Mutating a nanobody against a CHC2-type zinc finger protein

The target is a zinc finger CHC2-type domain-containing protein from unclassified Candidatus Peregrinibacteria.

Target sequence: MRTDFARLRQIPILSVAEALGMPLVKLGGRNWAMKSPERPREASSLVLDMKTNTWRRWSGKTQNGVDHGSTIDLVIHIRECSLQQATEFLTSRFI

Starting nanobody, numbered sequentially along the chain: QVQLQESGGGLVQAGGSLRLSCAASGSSFSDYYMGWYRQAPGKQRELVAHSITEGYTGYADSVKGRFTISRDNAKNTVYLQMNSLKPEDTAVYYCNAIRNEGGGGYREYWGQGTQVTVSS

Computed backbone of the complex, before any changes:
């Protein structure tokens, strides 16, 4: 079986976030956010966009601003893993 | 493509208030994440406030309780109400718009900036 990155990017990002164990709160409309670890009743800056199936971690600064992407990038970000490990995670759970 | 035009900057005494506006030209304004950034001389541009939805906003610690971001999707406009202004709020204020794209990319747009000067 060959990896099809386009197929993996189409997996609903909310489903991926749930599989990653991310605690989530709905922001309204098309958006969900990960809950703050320090203040669990509050949203953090990590926001999911259900319309585009993407995510972005907003910060007070943008100097190192590669904190966004697809489902695959979310797995890499949360698990701090390789591309191969992220695709294996997604394939084993959703394909 | 979207174009952003800021207005409402100027000179104000400490303790005063200003309201900035950012008009967006183009369709699909509700698809954009809107924000206000500022840059003082010799400093890096910093986030001031962002609006993800009408009901969800975030602020830099330095402005919490004093500044309020709001948006009007019908008018394609985002606002920044600035109260209790301090000399350290002196900066050029920029409107920012981000639209996420499928595949993990995004488009980002900036206005030209509006000067806010707070005298002591």
């Amino acid at each position: 079986m060959r990896t099809d990155f386009a197929r993996l990017r189409q997996i609903p990002i909310l489903s991926v976030a749930e599989a990653l164990g991310m605690p989530l709160v709905k922001l309204g409309g098309r958006n969900w956010a990960m809950k703050s670890p320090e203040r669990p009743r509050e949203a953090s800056s990590l926001v999911l966009d259900m319309k585009t199936n993407t995510w972005r971690r907003w910060s007070g600064k943008t100097q190192n601003g590669v904190d966004h992407g697809s489902t695959i990038d979310l797995v890499i970000h949360i698990r701090e893993c390789s591309l191969q490990q992220a695709t294996e995670f997604l394939t084993s759970r959703f394909i | 493509q979207v174009q952003l035009q800021e207005s409402g900057g100027g000179l104000v005494q400490a303790g005063g208030s200003l309201r900035l506006s950012c008009a967006a030209s183009g369709s699909s304004f509700s698809d954009y994440y809107m924000g206000w950034y500022r840059q003082a001389p010799g400093k890096q541009r910093e986030l001031v406030a962002h609006s993800i939805t009408e009901g969800y906003t975030g602020y830099a610690d330095s402005v919490k309780g004093r500044f309020t971001i709001s948006r009007d999707n019908a008018k394609n406009t985002v606002y920044l109400q600035m109260n209790s202004l301090k000399p350290e709020d002196t900066a050029v204020y920029y409107c920012n718009a981000i639209r996420n794209e499928g595949g993990g990319g995004y488009r980002e747009y900036w206005g030209q900036g509006t000067q806010v000067t707070v005298s002591s």

All structures and verdicts on binding here come from computation, and none from measurement.

Trial 1 gives the nanobody asparagine in place of Asp31 and isoleucine in place of Glu101. Their predicted effect is to reduce binding. Asp31, in CDR1, forms salt bridges with the target's Arg30 and Lys51, which a neutral amide cannot do, while Glu101, in CDR3, only grazes the target. Lost charge pairing is a plausible cause, but the variant has no reliable docked structure to confirm it.

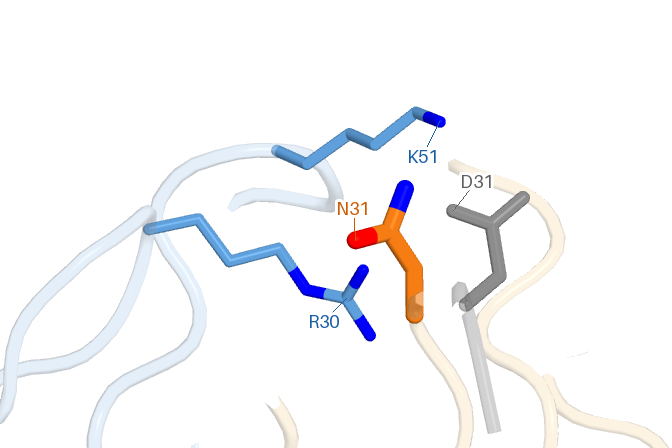
Asparagine in place of Asp31, overlaid on the parent's pose near Arg30 and Lys51, with the old side chain gray, the new one orange and target residues blue. Dashes in these pictures mark polar contacts in a single prediction; some don't hold up in repeat predictions, and the text doesn't count them.

Trial 2 puts serine in place of Thr53 and tryptophan in place of Tyr106. The variant shows poorer predicted binding. Thr53 in CDR2 makes only glancing contact, whereas Tyr106 in CDR3 rests against the target's Arg56 and His68. The larger indole may fit that site badly, though the model cannot place this variant with confidence.

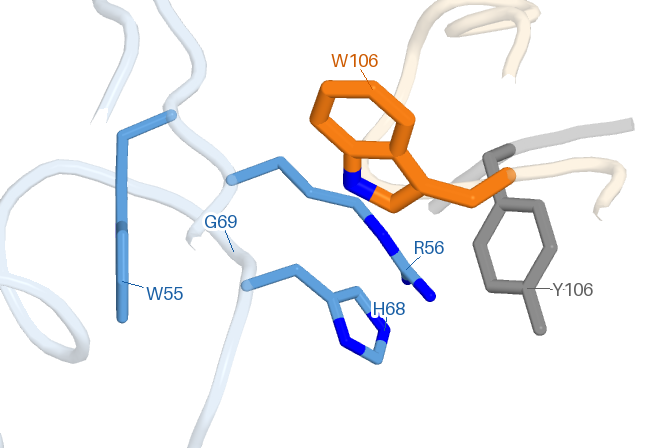
Tryptophan in place of Tyr106, with target Arg56 and His68.

For trial 3, with proline in place of Ile98 and valine in place of Gly104, the model reports impaired binding. Ile98 in CDR3 packs against target Arg56 and Trp58, and Gly104 lies lightly against the target's loop from His68 to Ser70. Both mutations restrict the backbone and could reshape CDR3. No dependable pose emerges.

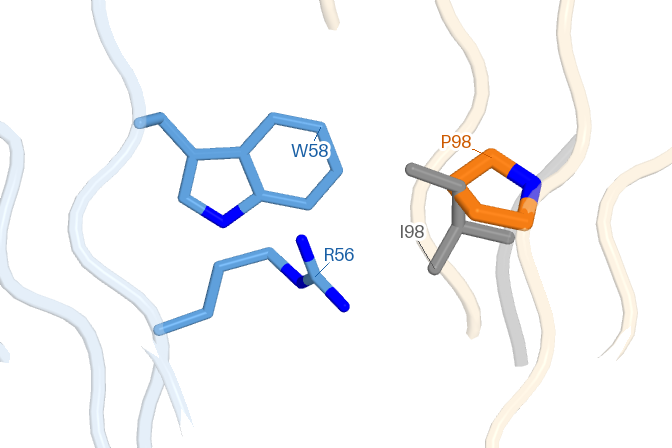
Proline in place of Ile98, overlaid on the parent's pose beside target Arg56 and Trp58.

Trial 4 combines tyrosine in place of Asp31, valine in place of Tyr56 and tyrosine in place of Asn100. It is predicted to bind more loosely than the parent sequence. The Asp31 charge is gone again, and a bulky ring replaces the small amide beside target Thr52. Valine also lacks the reach of Tyr56, which in CDR2 lies against target Leu27 and Ala43 and hydrogen-bonds to the backbone of target Ser44. With the docking uncertain, any of these could be responsible.

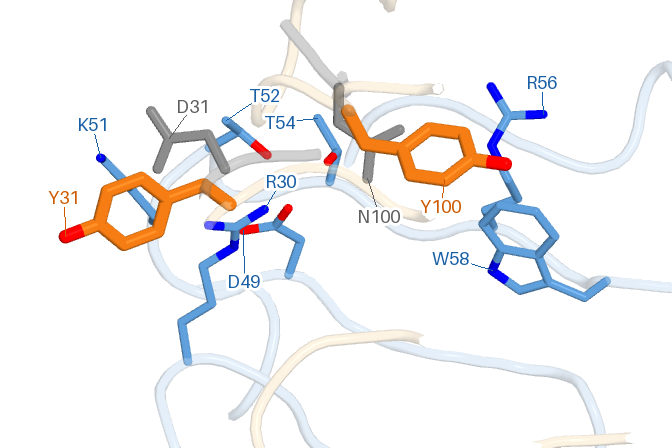
Tyrosines in place of Asn100 and Asp31, overlaid on the parent's pose near target Arg30, Lys51 and Thr52.

Trial 5 introduces leucine in place of Ser30, leucine in place of Gly102 and valine in place of Tyr106. Together they lower predicted binding. Ser30 and Gly102 merely brush target Arg30 and Thr52, respectively, so the clearest sacrifice is the ring that covers target Arg56 and His68. The model finds no convincing pose in which to check this.

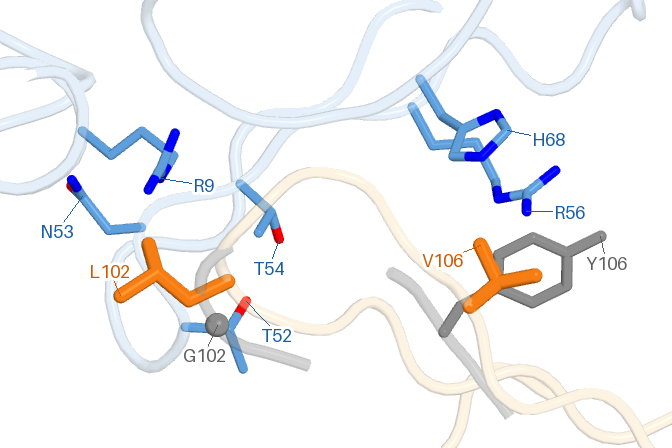
Valine in place of Tyr106 and leucine in place of Gly102, near target Thr52, Arg56 and His68.

Trial 6 pairs phenylalanine in place of Tyr56 with valine in place of Tyr106. This variant also shows poorer computed binding, and its placement is unresolved. Phenylalanine keeps the ring but has no hydroxyl to offer the backbone of target Ser44. The recurrence of Val106 casts suspicion on it without isolating its effect.

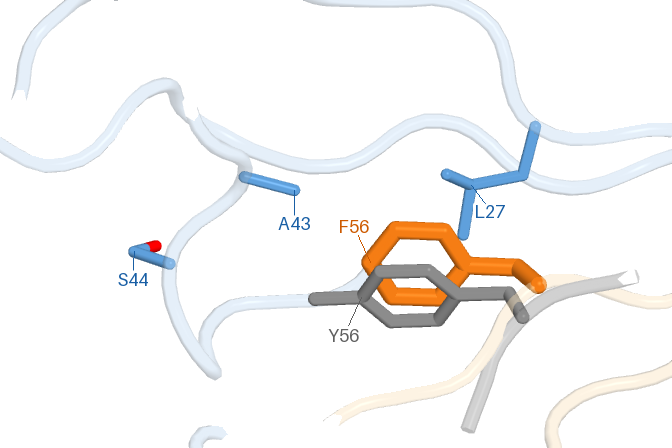
Phenylalanine in place of Tyr56, with target Leu27, Ala43 and Ser44.

For trial 7, with leucine in place of Ile52 and isoleucine in place of Gly102, the model reports improved binding. Ile102 packs against target Thr52, which glycine hardly reached. Leu52 in CDR2 keeps contact with target Asn31 but loses Val47 and Trp58. Elsewhere, the nanobody's Glu54 meets target Gly29, and its Asp61 forms a salt bridge with target Arg39, although its Lys64 also nears that positive charge. Asp31 and Tyr56 lose their hydrogen bonds to the target backbone. The gain may reflect this broad resettling as much as any single contact. Both mutations enter the parent sequence.

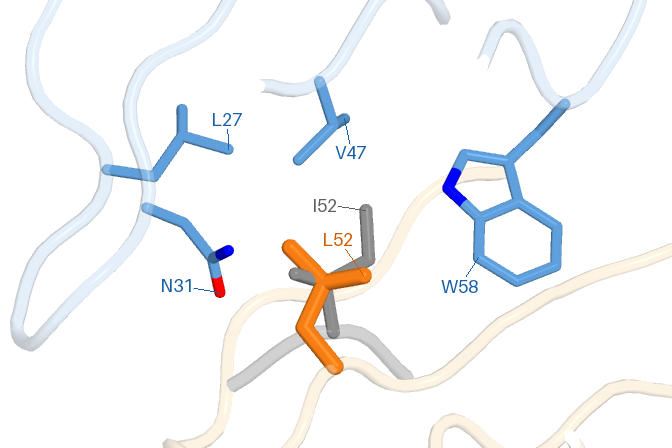
Leucine in place of Ile52, with target Asn31, Val47 and Trp58.

Trial 8 brings tyrosine in place of His50 and glutamate in place of Gly103. It is predicted to bind far more tightly than the parent sequence. Tyr50 in CDR2 packs against target Trp58, as histidine did, but offers the indole a larger, less polar ring. Glu103 in CDR3 turns a faint contact with Arg9, on a target helix, into packing and a salt bridge, while Ile102 eases off target Thr52. Either mutation could supply the gain, and both are carried forward.

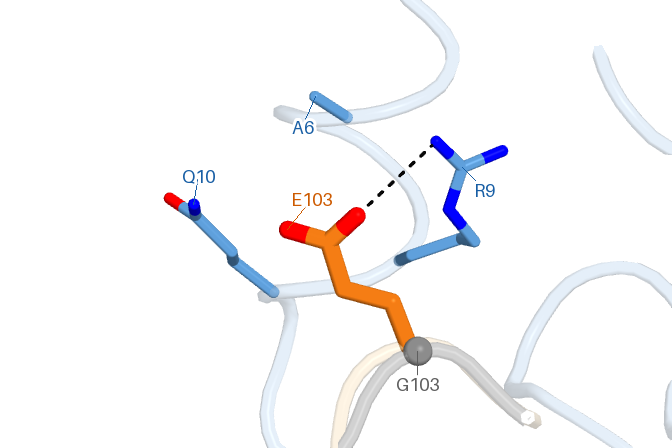
Glutamate in place of Gly103, with target Ala6, Arg9 and Gln10.

Trial 9 uses phenylalanine in place of Tyr56 and threonine in place of Gly104. The effect is to reduce predicted binding. Phe56 still lies against target Leu27, but Thr104 makes no lasting contact. The nanobody's Asn100 shifts from target Thr52 toward Thr54 and loses a hydrogen bond to target Asp49. New hydrogen bonds form elsewhere, yet evidently do not compensate. CDR3 may need the flexibility of glycine at 104.

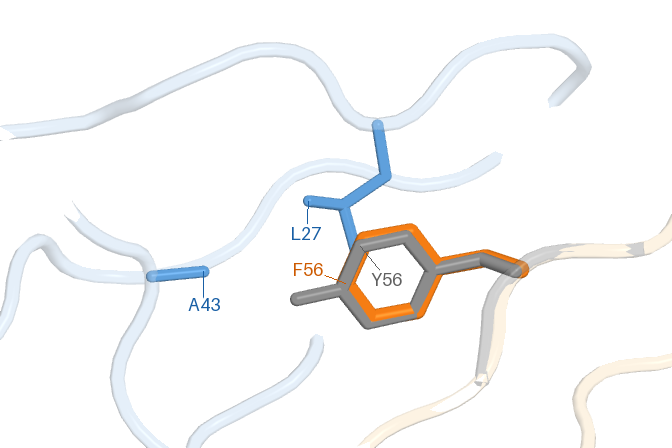
Phenylalanine in place of Tyr56, with target Leu27 and Ala43.

Trial 10 restores histidine in place of Tyr50 and glycine in place of Ile102. The variant shows much poorer predicted binding. His50 still meets target Trp58, position 102 stays marginal, and Asp31 even regains its salt bridges, so the contacts do not explain the drop. Since Glu103 remains and Ile102 was contributing little contact, the likeliest inference is that tyrosine suits Trp58 much better than histidine does.

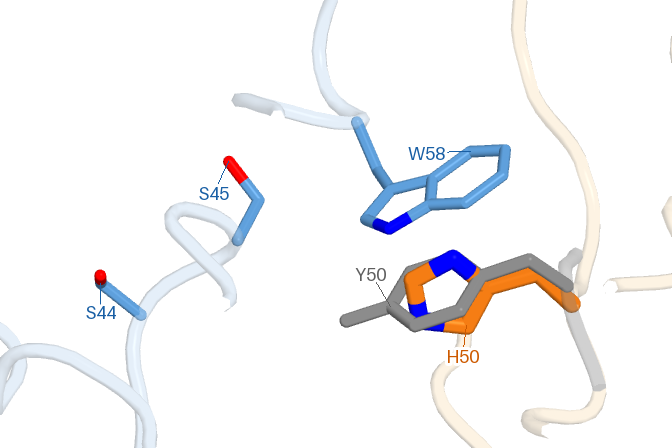
Histidine in place of Tyr50, with target Ser44, Ser45 and Trp58.

For trial 11, with aspartate in place of Thr53, histidine in place of Ile102 and threonine in place of Glu103, the model reports impaired binding. Asp53 gains a salt bridge with target Arg30, and His102 packs against target Thr52, but the short, neutral Thr103 gives up the bridge to target Arg9. Exchanging one ion pair for another does not pay in this combination.

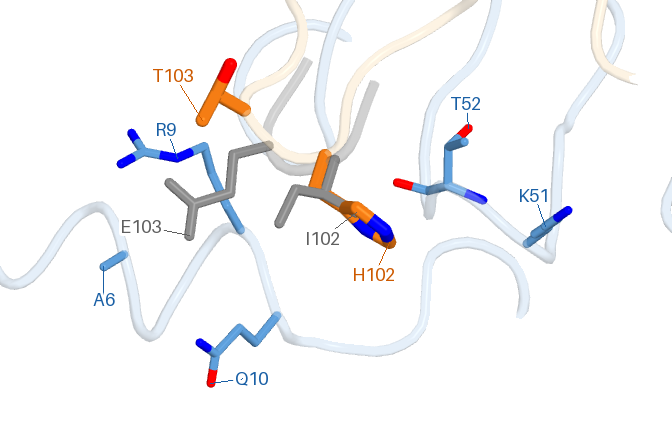
Threonine in place of Glu103 and histidine in place of Ile102, near target Arg9 and Thr52.

Trial 12 sets leucine in place of Tyr50 and glutamine in place of Tyr106. Binding is expected to be far looser than for the parent sequence, and no trustworthy complex is modelled. The mutations remove the rings facing target Trp58 and His68. Flat aromatic partners probably suit those side chains better than a branched hydrocarbon or a flexible amide.

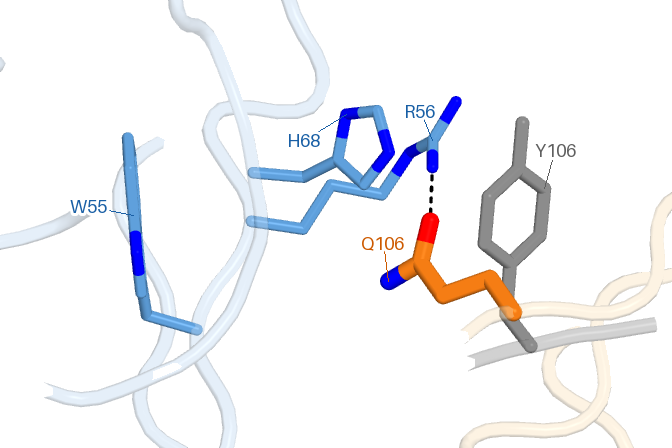
Glutamine in place of Tyr106, with target Trp55, Arg56 and His68.

Trial 13 has arginine in place of Asn100 and threonine in place of Tyr106. These reduce predicted binding. Arg100 keeps a hydrogen bond to target Thr54 but loses the one to Asp49 and brings a positive charge close to target Arg56. Thr106 no longer reaches target His68. The nanobody's Glu108 gains a salt bridge with Arg56 as its Glu103 loses the bridge to Arg9. Repulsion and lost packing may both contribute.

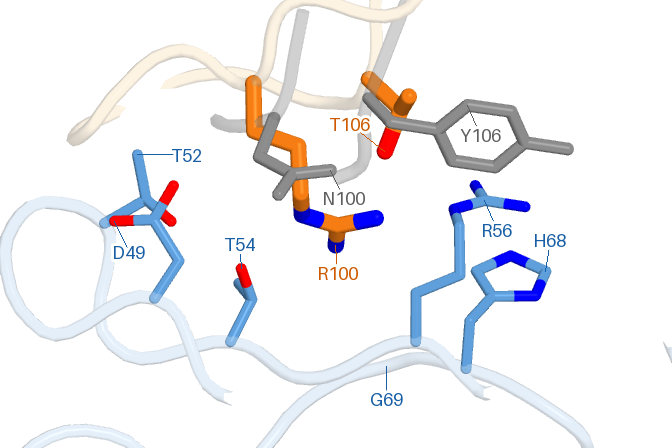
Arginine in place of Asn100 and threonine in place of Tyr106, near target Thr54, Arg56 and His68.

Trial 14 puts leucine in place of Ile98, proline in place of Asn100 and glycine in place of Glu103. The variant shows better predicted binding. Leu98 keeps contact with target Arg56 but not Trp58. Pro100 stays against target Thr52 without the asparagine's hydrogen bonds, and Gly103 gives up the bridge to target Arg9, which is therefore dispensable here. Meanwhile Ile102 returns to Thr52, and Asp31 pairs with target Lys51. Proline may hold CDR3 in a favorable shape, though its share cannot be separated. All three mutations join the parent sequence.

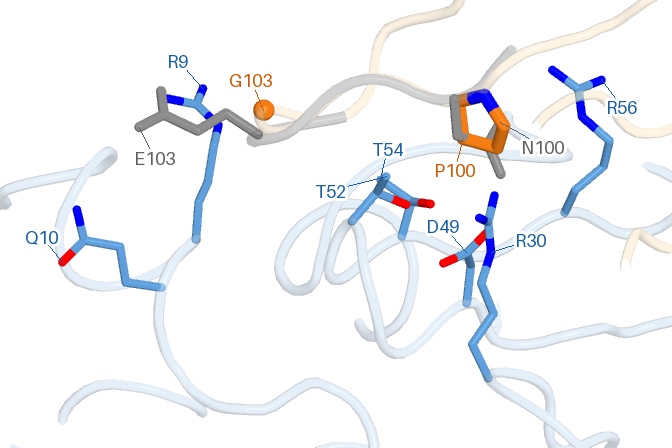
Proline in place of Asn100 and glycine in place of Glu103, near target Arg9, Asp49 and Thr52.

For trial 15, with phenylalanine in place of Tyr56 and asparagine in place of Gly103, the model reports essentially unaltered binding. Phe56 covers target Leu27 and Ala43. Asn103 packs against target Arg9 and Gln10 and hydrogen-bonds to target Asn53 and, through its backbone, Thr52. Ile102, however, loses its packing on Thr52. The additional contacts bring no net benefit, and the parent sequence is retained.

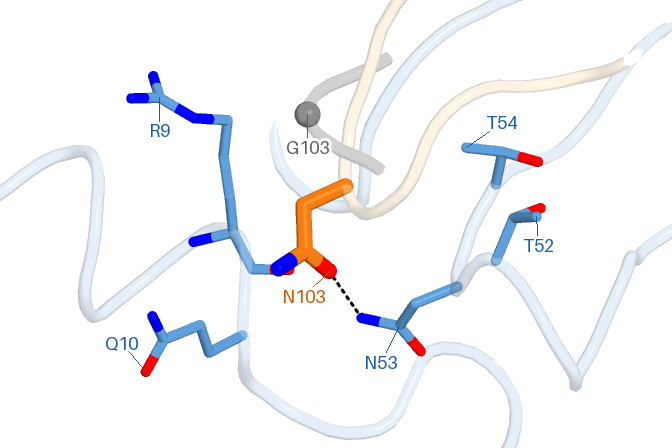
Asparagine in place of Gly103, with target Arg9, Gln10, Thr52 and Asn53.

Trial 16 combines leucine in place of Tyr33, valine in place of Pro100 and leucine in place of Ile102. It is predicted to bind far more loosely, with no settled pose. Tyr33 in CDR1 hydrogen-bonds to target Asn31 and Asp49 and packs against Asp49 and Trp58. Leucine can supply neither the hydroxyl nor the ring. This is a likely cause, although both side chains packed against target Thr52 change too.

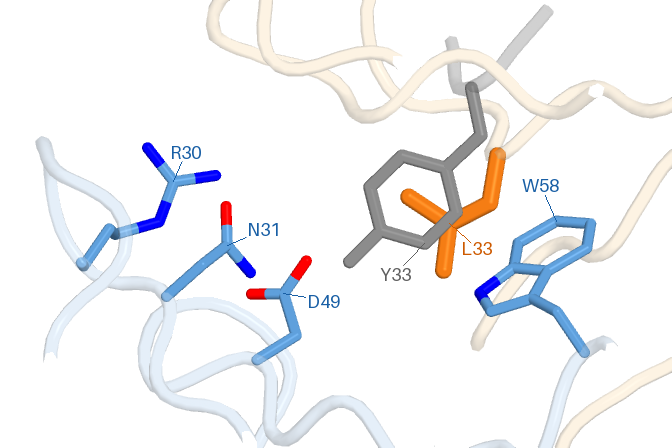
Leucine in place of Tyr33, with target Asn31, Asp49 and Trp58.

Trial 17 introduces histidine in place of Tyr50, proline in place of Leu52 and phenylalanine in place of Tyr56. Their effect is to cut predicted binding sharply. In the current parent, Leu52 nestles among target Asn31, Val47 and Trp58, so two neighbors of Trp58 are altered at once, and proline may also distort CDR2. The docking is unreliable, but Phe56, tolerated in trial 15, is the least likely cause.

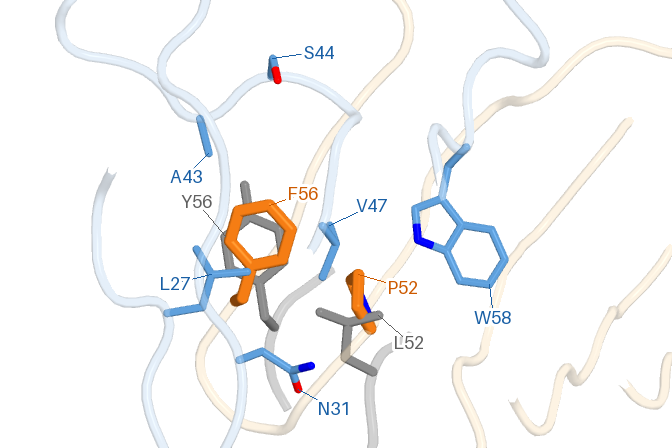
Proline in place of Leu52 and phenylalanine in place of Tyr56, near target Leu27, Val47 and Trp58.

Trial 18 uses glutamine in place of Leu98 and asparagine in place of Pro100. The variant shows much poorer computed binding. Gln98 hydrogen-bonds to target Arg56 and reaches Trp58, and Asn100 hydrogen-bonds to target Thr54. However, position 100 leaves target Thr52, and Asp31 loses its bridge to target Lys51. The new hydrogen bonds may not repay the cost of stripping water from two amides and loosening the loop.

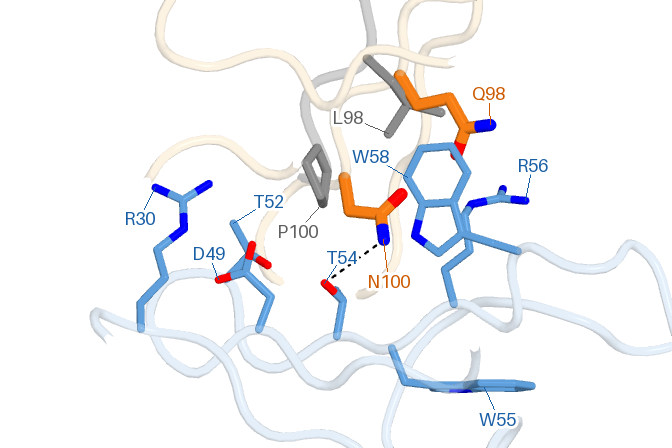
Asparagine in place of Pro100 and glutamine in place of Leu98, near target Thr52, Thr54, Arg56 and Trp58.

For trial 19, with leucine in place of Tyr33, leucine in place of Tyr56 and serine in place of Pro100, the model reports severely impaired binding. The variant gives up the Tyr33 hydrogen bonds, the ring on target Leu27 and the proline against target Thr52, and cannot be docked with confidence. As in trial 16, positions 33 and 100 change together, so their effects remain entangled.

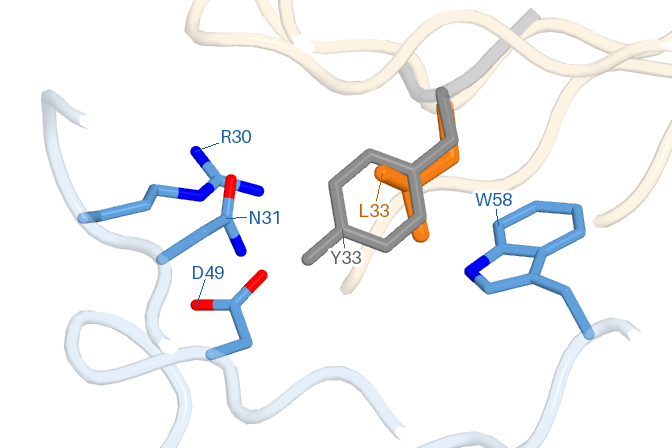
Leucine in place of Tyr33, overlaid on the parent's pose beside target Asn31, Asp49 and Trp58.

The best design is the one from trial 14, which differs from the start by Tyr50, Leu52, Leu98, Pro100 and Ile102. It is predicted to bind far better than the starting nanobody, with a confidently modelled interface.

Final sequence: QVQLQESGGGLVQAGGSLRLSCAASGSSFSDYYMGWYRQAPGKQRELVAYSLTEGYTGYADSVKGRFTISRDNAKNTVYLQMNSLKPEDTAVYYCNALRPEIGGGYREYWGQGTQVTVSS

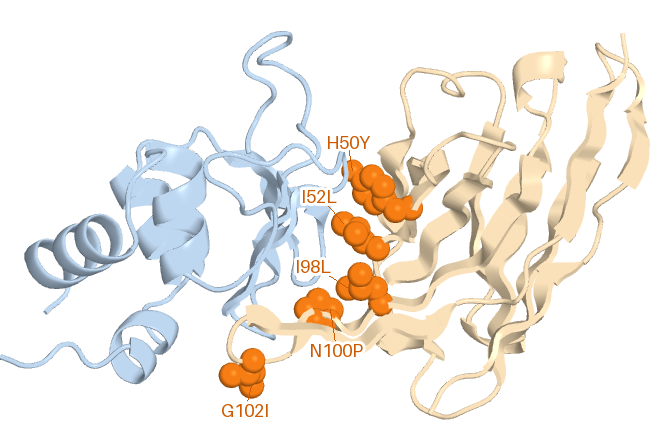
The whole final complex, with the target pale blue, the nanobody pale orange and side chains that differ from the start as orange spheres.

Because every trial combines mutations, preferences at individual positions are inferences. The predictions favor a nanobody that surrounds target Trp58 with aromatic and aliphatic side chains: Tyr33, Tyr50, Leu52 and the framework's Leu47. Tyr33 also supplies hydrogen bonds to target Asn31 and Asp49. In CDR3 they favor nonpolar packing, with Leu98 against target Arg56, Pro100 and Ile102 against target Thr52, and Tyr106 against target His68. At the margins, the nanobody's Asp31 pairs with target Lys51, and an aromatic ring at 56 covers target Leu27, apparently without needing its hydroxyl.

The predictions argue against replacing Tyr33, Tyr50, Tyr106 or Gly104, against proline at 52 or 98, and against polar or positively charged side chains at 98 and 100, near target Arg56. Contact with target Arg9 appears optional, and an added hydrogen bond or salt bridge is a poor guide to predicted binding when it comes at the expense of packing.